Scientist: How does a nanobody grip a surface that mixes greasy side chains, exposed backbone and charged groups? That is the problem posed by this site on a response regulatory domain-containing protein from unclassified Elusimicrobiota.

The target sequence is MAEEIKIKVIAVDDDETILDIYETGLAADGYDIKTFFSPKKAKEYFSALKPGEAPHVILMDIMMPGIDGISLMHDIHSMDNTAHVPIIAVSGLSDAATLNDALLFGAMDYMVKPFEMETLEAKIKRAFELAQKRAPKPN

The starting nanobody is QVQLVESGGGLVQPGRSLRLSCAASGYPVELGNDAWYRQAPGKQRELVASITVLGLTAYADSVKGRFTISRDNGKNTVYLQMNSLKPEDTAVYYCNVGNGEYWGQGTQVTVSS

Here is the predicted structure of the unmutated complex.
């Protein structure tokens, strides 16, 4: 009997409607989804993680008030336990400068709202698969 | 073990071009996000350009339109093409491979005015 791995997803977005879409849609399709309305609370959560507790993929709204989403991506990449976790940047508008900054600061991919769940899940699965391949340990 | 060797730096006049190379061994450059950083004397290291696993590129505002990051997966090498160089581009340039994990030794770029 083969056990399928539940992909662990953490989403940070200050839009409760989007978080509800993530929780309902991804849970129904077999993902382990946890959401944060506040980037500050998300940062506290990431800072407290122990080895082996990191999610597989992070969905990061980059249009939250101020530049908190981009700052949080920077912080996540600075933490040993989460530095390897792929981040998909999510934006409500196709602002080229903001998307450039997200990619520059380490987002693996991006998604523009509104989105179809099929497209989002494809990007999550791709990010997960690529992250699994790029986790070799130097000897 | 992972090793990164930067090359291609040097002394050039303003307006000229240089191409930096970062040859990697022990880690496939296509499996992680790769980047170039630079550090001028007395300043903190700053991110200059990045290329994602998917091949999406991004650039700091100060170099956008002048610099191009790329990679050749067959040669396991990351490149930075630097055009229209300015004195403020003077720095030690470092390649960074594997989502921040591996760093090269750095190569000096000096743009003399």
């Amino acid at each position: 009997m083969a056990e399928e791995i539940k992909i662990k997803v953490i989403a940070v977005d200050d839009d409760e409607t989007i978080l509800d879409i993530y929780e309902t849609g991804l849970a129904a399709d077999g993902y382990d989804i946890k959401t944060f309305f506040s980037p500050k609370k998300a940062k506290e959560y990431f800072s407290a993680l122990k080895p082996g507790e990191a999610p597989h993929v992070i969905l990061m709204d980059i249009m939250m008030p101020g530049i908190d989403g981009i700052s949080l991506m920077h912080d996540i990449h600075s933490m040993d336990n989460t530095a390897h976790v792929p981040i998909i940047a999510v934006s409500g508008l196709s602002d080229a400068a903001t998307l450039n900054d997200a990619l520059l600061f380490g987002a693996m991919d991006y998604m523009v709202k509104p989105f179809e769940m099929e497209t989002l899940e494809a990007k999550i699965k791709r990010a997960f698969e690529l992250a699994q391949k790029r986790a070799p340990k130097p000897n | 073990q992972v090793q990164l060797v930067e090359s291609g730096g040097g002394l050039v006049q303003p307006g000229r071009s240089l191409r930096l190379s970062c040859a990697a061994s022990g880690y496939p450059v296509e499996l992680g996000n790769d980047a170039w950083y630079r550090q001028a004397p007395g300043k903190q290291r700053e991110l200059v350009a990045s290329i994602t696993v998917l091949g999406l590129t991004a650039y700091a505002d100060s170099v956008k339109g002048r610099f191009t990051i790329s990679r050749d997966n067959g040669k396991n090498t990351v490149y930075l093409q630097m055009n229209s160089l300015k004195p403020e581009d003077t720095a030690v340039y470092y390649c960074n491979v594997g989502n921040g994990e591996y760093w090269g030794q750095g190569t000096q770029v000096t743009v003399s005015s």

Colleague: The structures are models, so every effect on binding is a prediction rather than a measurement. Numbering is sequential along each chain. Initially, the binder's CDR2 lies across target L103, L104, M108 and L130, framework L47 leans on target L104, and CDR1 reaches target G106 and R134.

Scientist: The first candidate is N33H/V53D. Binder N33, in CDR1, hydrogen-bonds to the backbone of target G106, while V53, in CDR2, rests against target L130 and R134. What happens?

Colleague: The pair is predicted to strengthen binding and becomes the parent sequence. H33 sits against target G106, and D53 touches target M108 and forms a salt bridge with R134. That charge pairing is a plausible reason, though the two replacements share the credit.

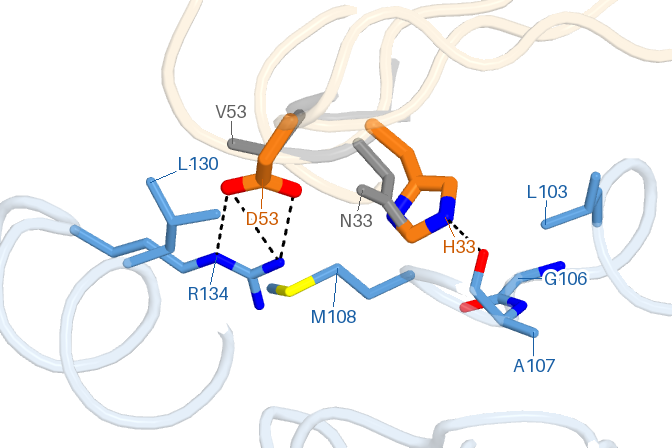
N33H/V53D near target G106, M108 and R134, with old side chains gray, new ones orange and target residues blue. These views use one predicted model apiece and draw its polar contacts as dashes; some don't hold up in repeat predictions, and the text doesn't count them.

Scientist: What about E101R in CDR3, where the glutamate has no lasting contact with the target?

Colleague: Predicted binding is essentially unchanged, so the parent stays. The arginine reaches target H84, apparently to little benefit.

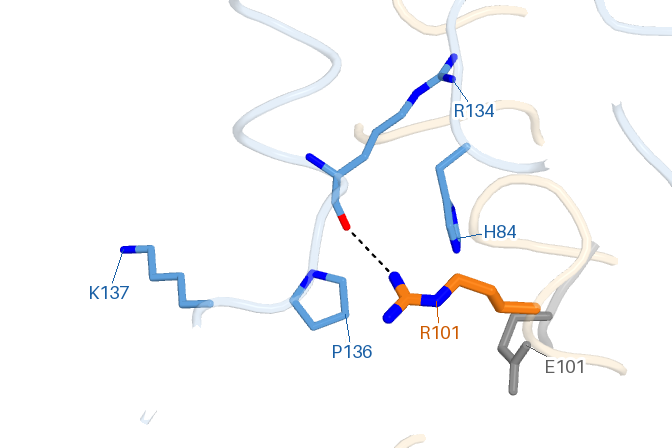
E101R with target H84, R134, P136 and K137.

Scientist: In CDR2, T52 lies against target M108 and hydrogen-bonds to its backbone. How does T52E fare?

Colleague: It is predicted to destabilize the complex severely and is dropped. No reliable binding arrangement emerges. Glutamate is longer, charged and unable to donate a side-chain hydrogen bond, probably a poor match for backbone carbonyls.

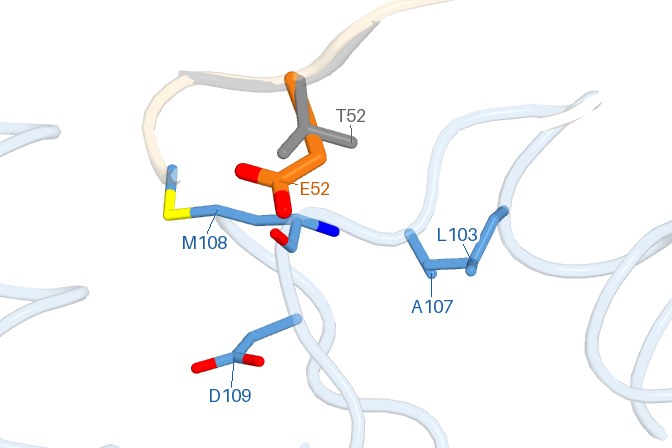
T52E beside target L103, A107, M108 and D109.

Scientist: And L31Y? That CDR1 leucine now touches target K133.

Colleague: This candidate is expected to be a stronger binder, and Y31 carries forward. It still contacts target K133, perhaps offering the lysine's hydrocarbon stem a broader surface. Binder S50 loses a hydrogen bond to the backbone of target L104, so the contacts don't fully explain the gain.

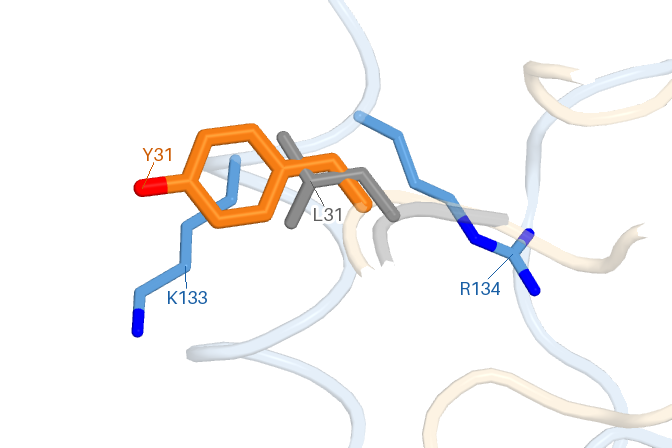
L31Y next to target K133 and R134.

Scientist: S50, in CDR2, only grazes target L103 and L104. What does S50D do?

Colleague: It has no clear effect on predicted binding, and the serine stays. D50 brushes target L103. Binder Y27 gains packing and a hydrogen bond at target A135, while binder L56 loses touch with target D109 and Y110. Those shifts may cancel.

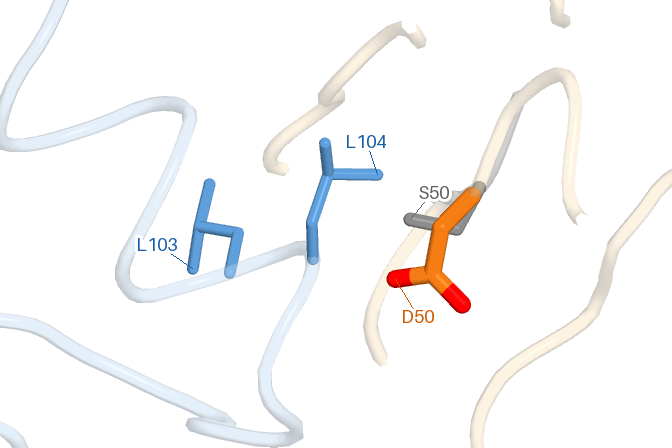
S50D with target L103 and L104.

Scientist: Consider L56Y. In the parent, this CDR2 leucine nestles against target L103, D109 and Y110.

Colleague: The replacement is predicted to weaken binding sharply, so leucine remains. The model gives no trustworthy placement for the nanobody. A rigid aromatic ring may be too bulky here.

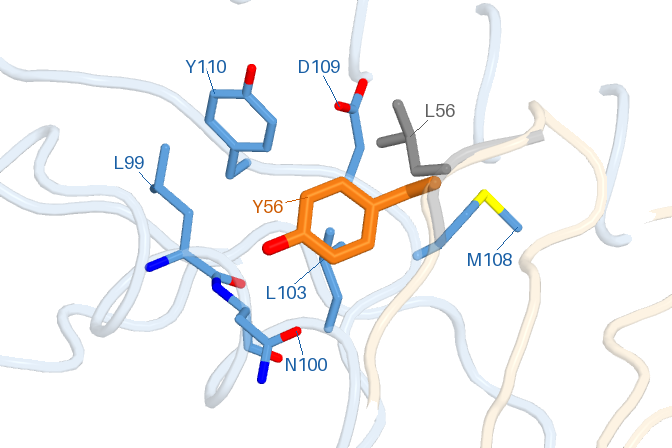
L56Y laid onto the earlier design's pose, near target L103, D109 and Y110.

Scientist: What about T52V, at the threonine that contacts target M108 and bonds to its backbone?

Colleague: Expect a much weaker binder, with no dependable pose, so it is set aside. Valine has nearly threonine's shape but a methyl in place of the hydroxyl, which suggests that the hydrogen bond matters.

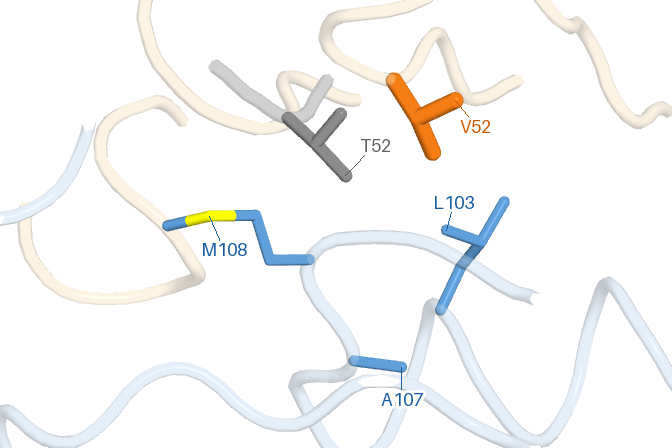
T52V beside target L103, A107 and M108.

Scientist: Take Y31D/H33G in CDR1. Y31 rests on target K133, and H33 now just skims target R134.

Colleague: Together they are predicted to destabilize the complex greatly, and the parent stands. The nanobody's position becomes uncertain. Removing both rings may strip away useful surface, and glycine may loosen the loop, but neither replacement can be blamed individually.

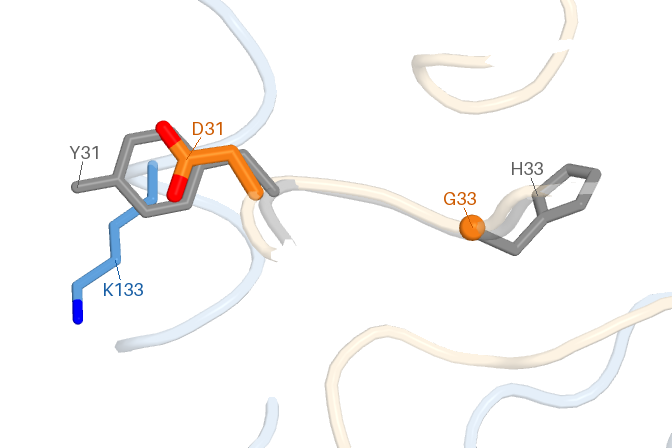
Y31D/H33G laid onto the earlier design's pose, with target K133.

Scientist: And T52N, again replacing the threonine that packs and hydrogen-bonds at target M108?

Colleague: That is predicted to stabilize the complex, giving a new parent sequence. N52 still lies against target M108 and bonds to the backbone of both A107 and M108. Binder Y31 adds contact with target R134, and H33 bonds to the backbone of target L103, although L56 leaves target D109. Threonine and asparagine are both compact, neutral hydrogen-bond donors, unlike valine and glutamate, and the amide seems to reach more backbone.

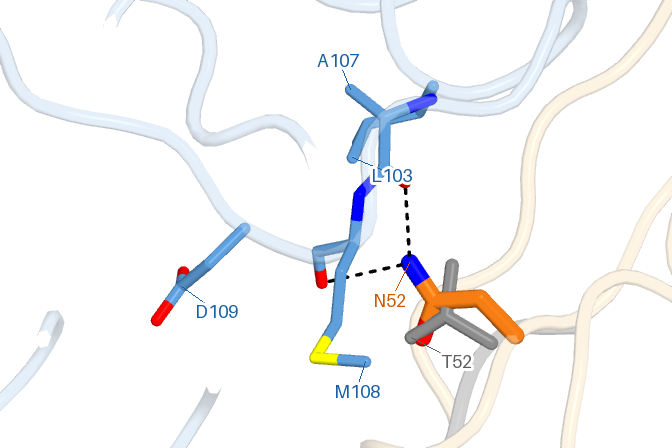
T52N with target L103, A107, M108 and D109.

Scientist: In CDR3, N99 hydrogen-bonds to target H84. How does N99S compare?

Colleague: It is expected to be a weaker binder, so asparagine is retained. Serine, probably too short for that bond, only brushes target R134. Binder Y31 also loses target R134, and H33 loses its bond to target L103, hinting that this CDR3 residue helps seat CDR1.

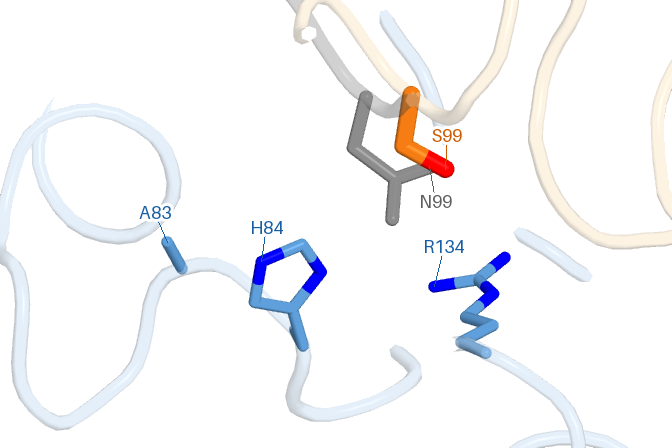
N99S near target A83, H84 and R134.

Scientist: D53 touches target M108 and L130 and pairs with R134. What comes of D53A?

Colleague: Alanine is predicted to weaken binding and isn't kept. Of those contacts, only target M108 remains. Binder H33 also loses a bond to the backbone of target L104, and N52 stops packing against target M108. This single replacement supports a role for the aspartate, likely through its salt bridge.

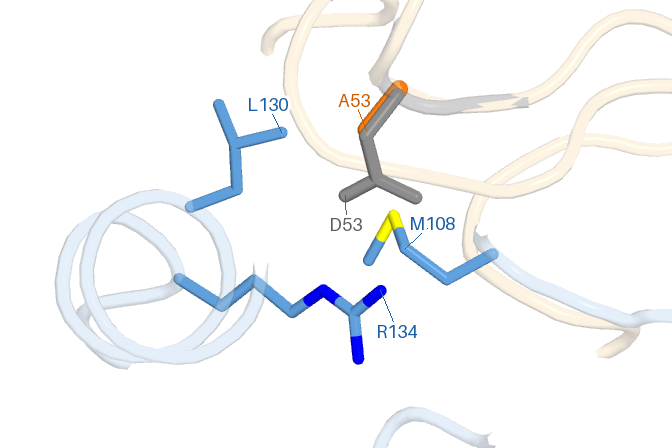
D53A with target M108, L130 and R134.

Scientist: What about L54F/L56D in CDR2? L54 contacts target M108, D109 and L130, while L56 contacts target L103 and Y110.

Colleague: The prediction is a far weaker binder with no convincing pose, so both leucines stay. Phenylalanine might crowd its spot, or aspartate might be costly to bury beside hydrophobic groups and target D109. The pair can't separate these explanations.

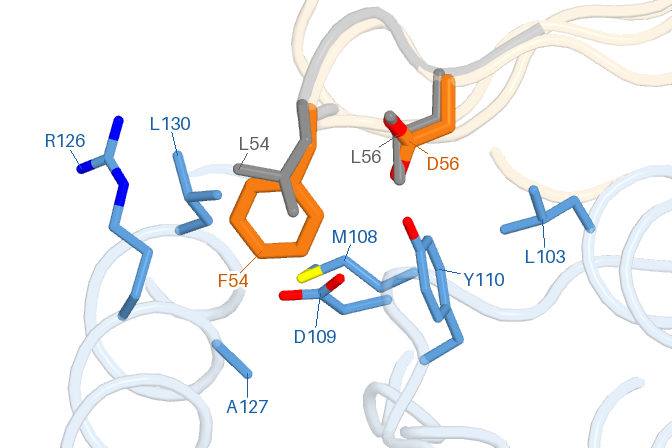
L54F/L56D laid onto the earlier design's pose, near target L103, M108, D109, Y110 and L130.

Scientist: Consider S50T/D53R. S50 now lies against target L104, and D53 has its contacts with target M108, L130 and R134.

Colleague: This combination is predicted to destabilize the complex substantially and is discarded. T50 keeps target L104, while R53 touches target L130 and bonds to its backbone. Binder Y31 gains target A135, but the salt bridge disappears, as do H33's bonds to target L103 and L104. A positive charge near target R134 is a likely cost, though threonine may contribute.

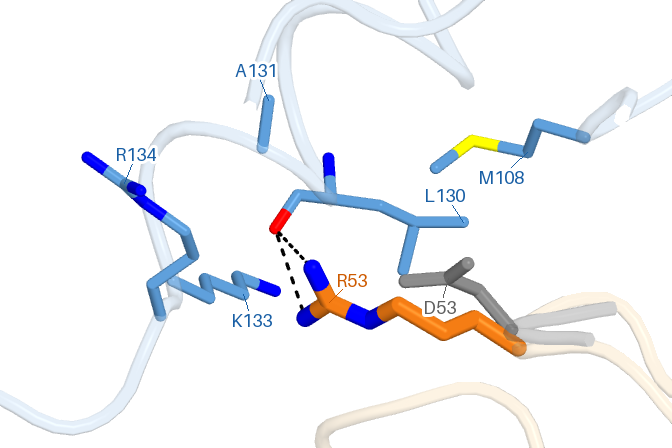
D53R from the S50T/D53R candidate, with target M108, L130 and R134.

Scientist: And D53R/Y102E? That changes the same salt-bridging aspartate, plus a CDR3 tyrosine that lightly touches target P136.

Colleague: It is expected to be a weaker binder, leaving the parent in place. R53 contacts target M108 and L130 and bonds to the L130 backbone, while E102 finds no consistent partner. Binder L54 picks up target R126. Neither arginine candidate isolates that replacement, but both fit the idea that the salt bridge is worth keeping.

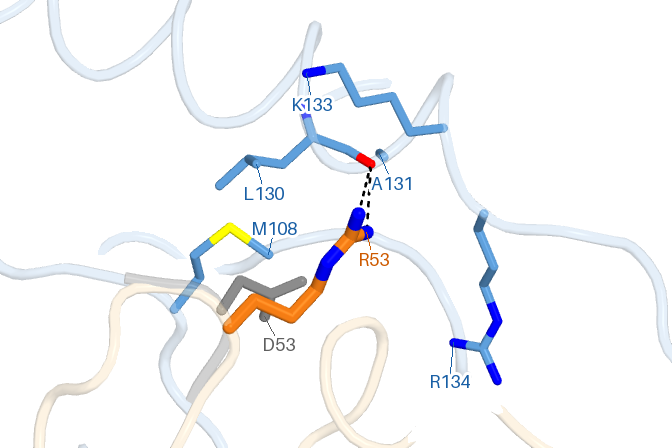
D53R from the D53R/Y102E candidate, with target M108, L130 and R134.

Scientist: What about P28A/E101R? Neither P28, in CDR1, nor E101, in CDR3, keeps regular contact with the target.

Colleague: The pair is predicted to strengthen binding and is adopted. A28 grazes target K137, and R101 grazes target D80 and A83. Binder G26 gains a backbone-to-backbone hydrogen bond with target K137, and L54 contacts target R126. Removing proline may let CDR1 settle differently. E101R alone makes little difference in an earlier parent, but P28A never appears alone, so the credit remains shared.

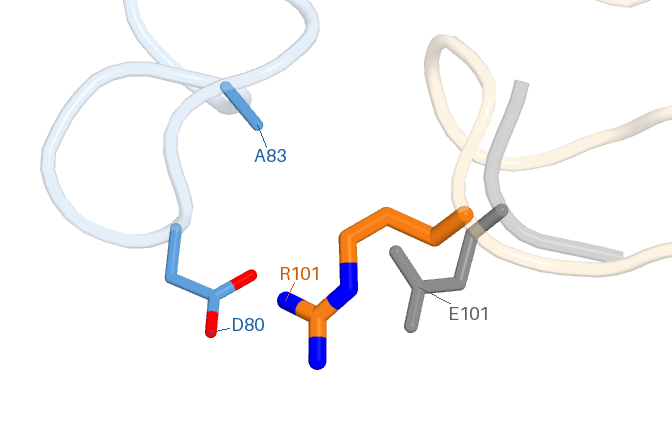
E101R from the P28A/E101R candidate, with target D80 and A83.

Scientist: Which design is best overall?

Colleague: That last candidate, carrying P28A/L31Y/N33H/T52N/V53D/E101R. It is expected to be a much stronger binder than the start, and its interface is modeled with confidence.

Its sequence is QVQLVESGGGLVQPGRSLRLSCAASGYAVEYGHDAWYRQAPGKQRELVASINDLGLTAYADSVKGRFTISRDNGKNTVYLQMNSLKPEDTAVYYCNVGNGRYWGQGTQVTVSS

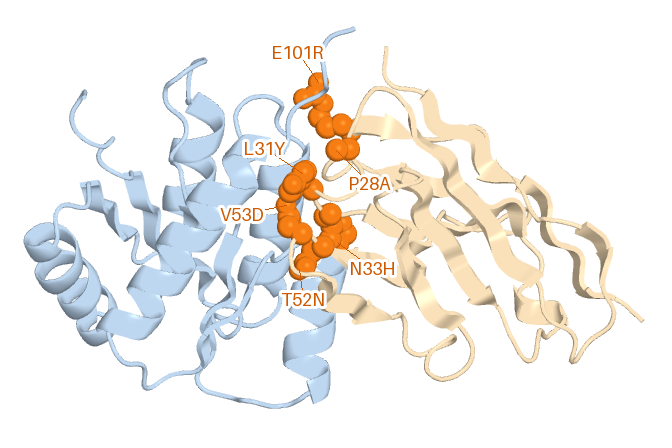
The whole final complex, with the target pale blue, the binder pale orange and side chains that differ from the start as orange spheres.

Scientist: So what does this target want from a binder?

Colleague: The predictions favor a CDR2 that combines hydrophobic packing with well-placed polar groups. Binder position 52 suits a compact, neutral donor, preferably asparagine, for the backbone of target A107 and M108. Position 53 suits aspartate opposite target R134. Leucines at 54 and 56 cover target M108, L130 and L103, while binder L47, S50 and A58 gather around target L104.

Around that core, the models favor binder Y31 against target K133 and R134, and N99 in CDR3. They also retain binder H33 bonding to the backbone of target L103 and L104, and G26 bonding to target K137. They disfavor valine or glutamate at binder position 52, alanine and probably arginine at 53, tyrosine at 56 and serine at 99, along with the pairs Y31D/H33G and L54F/L56D.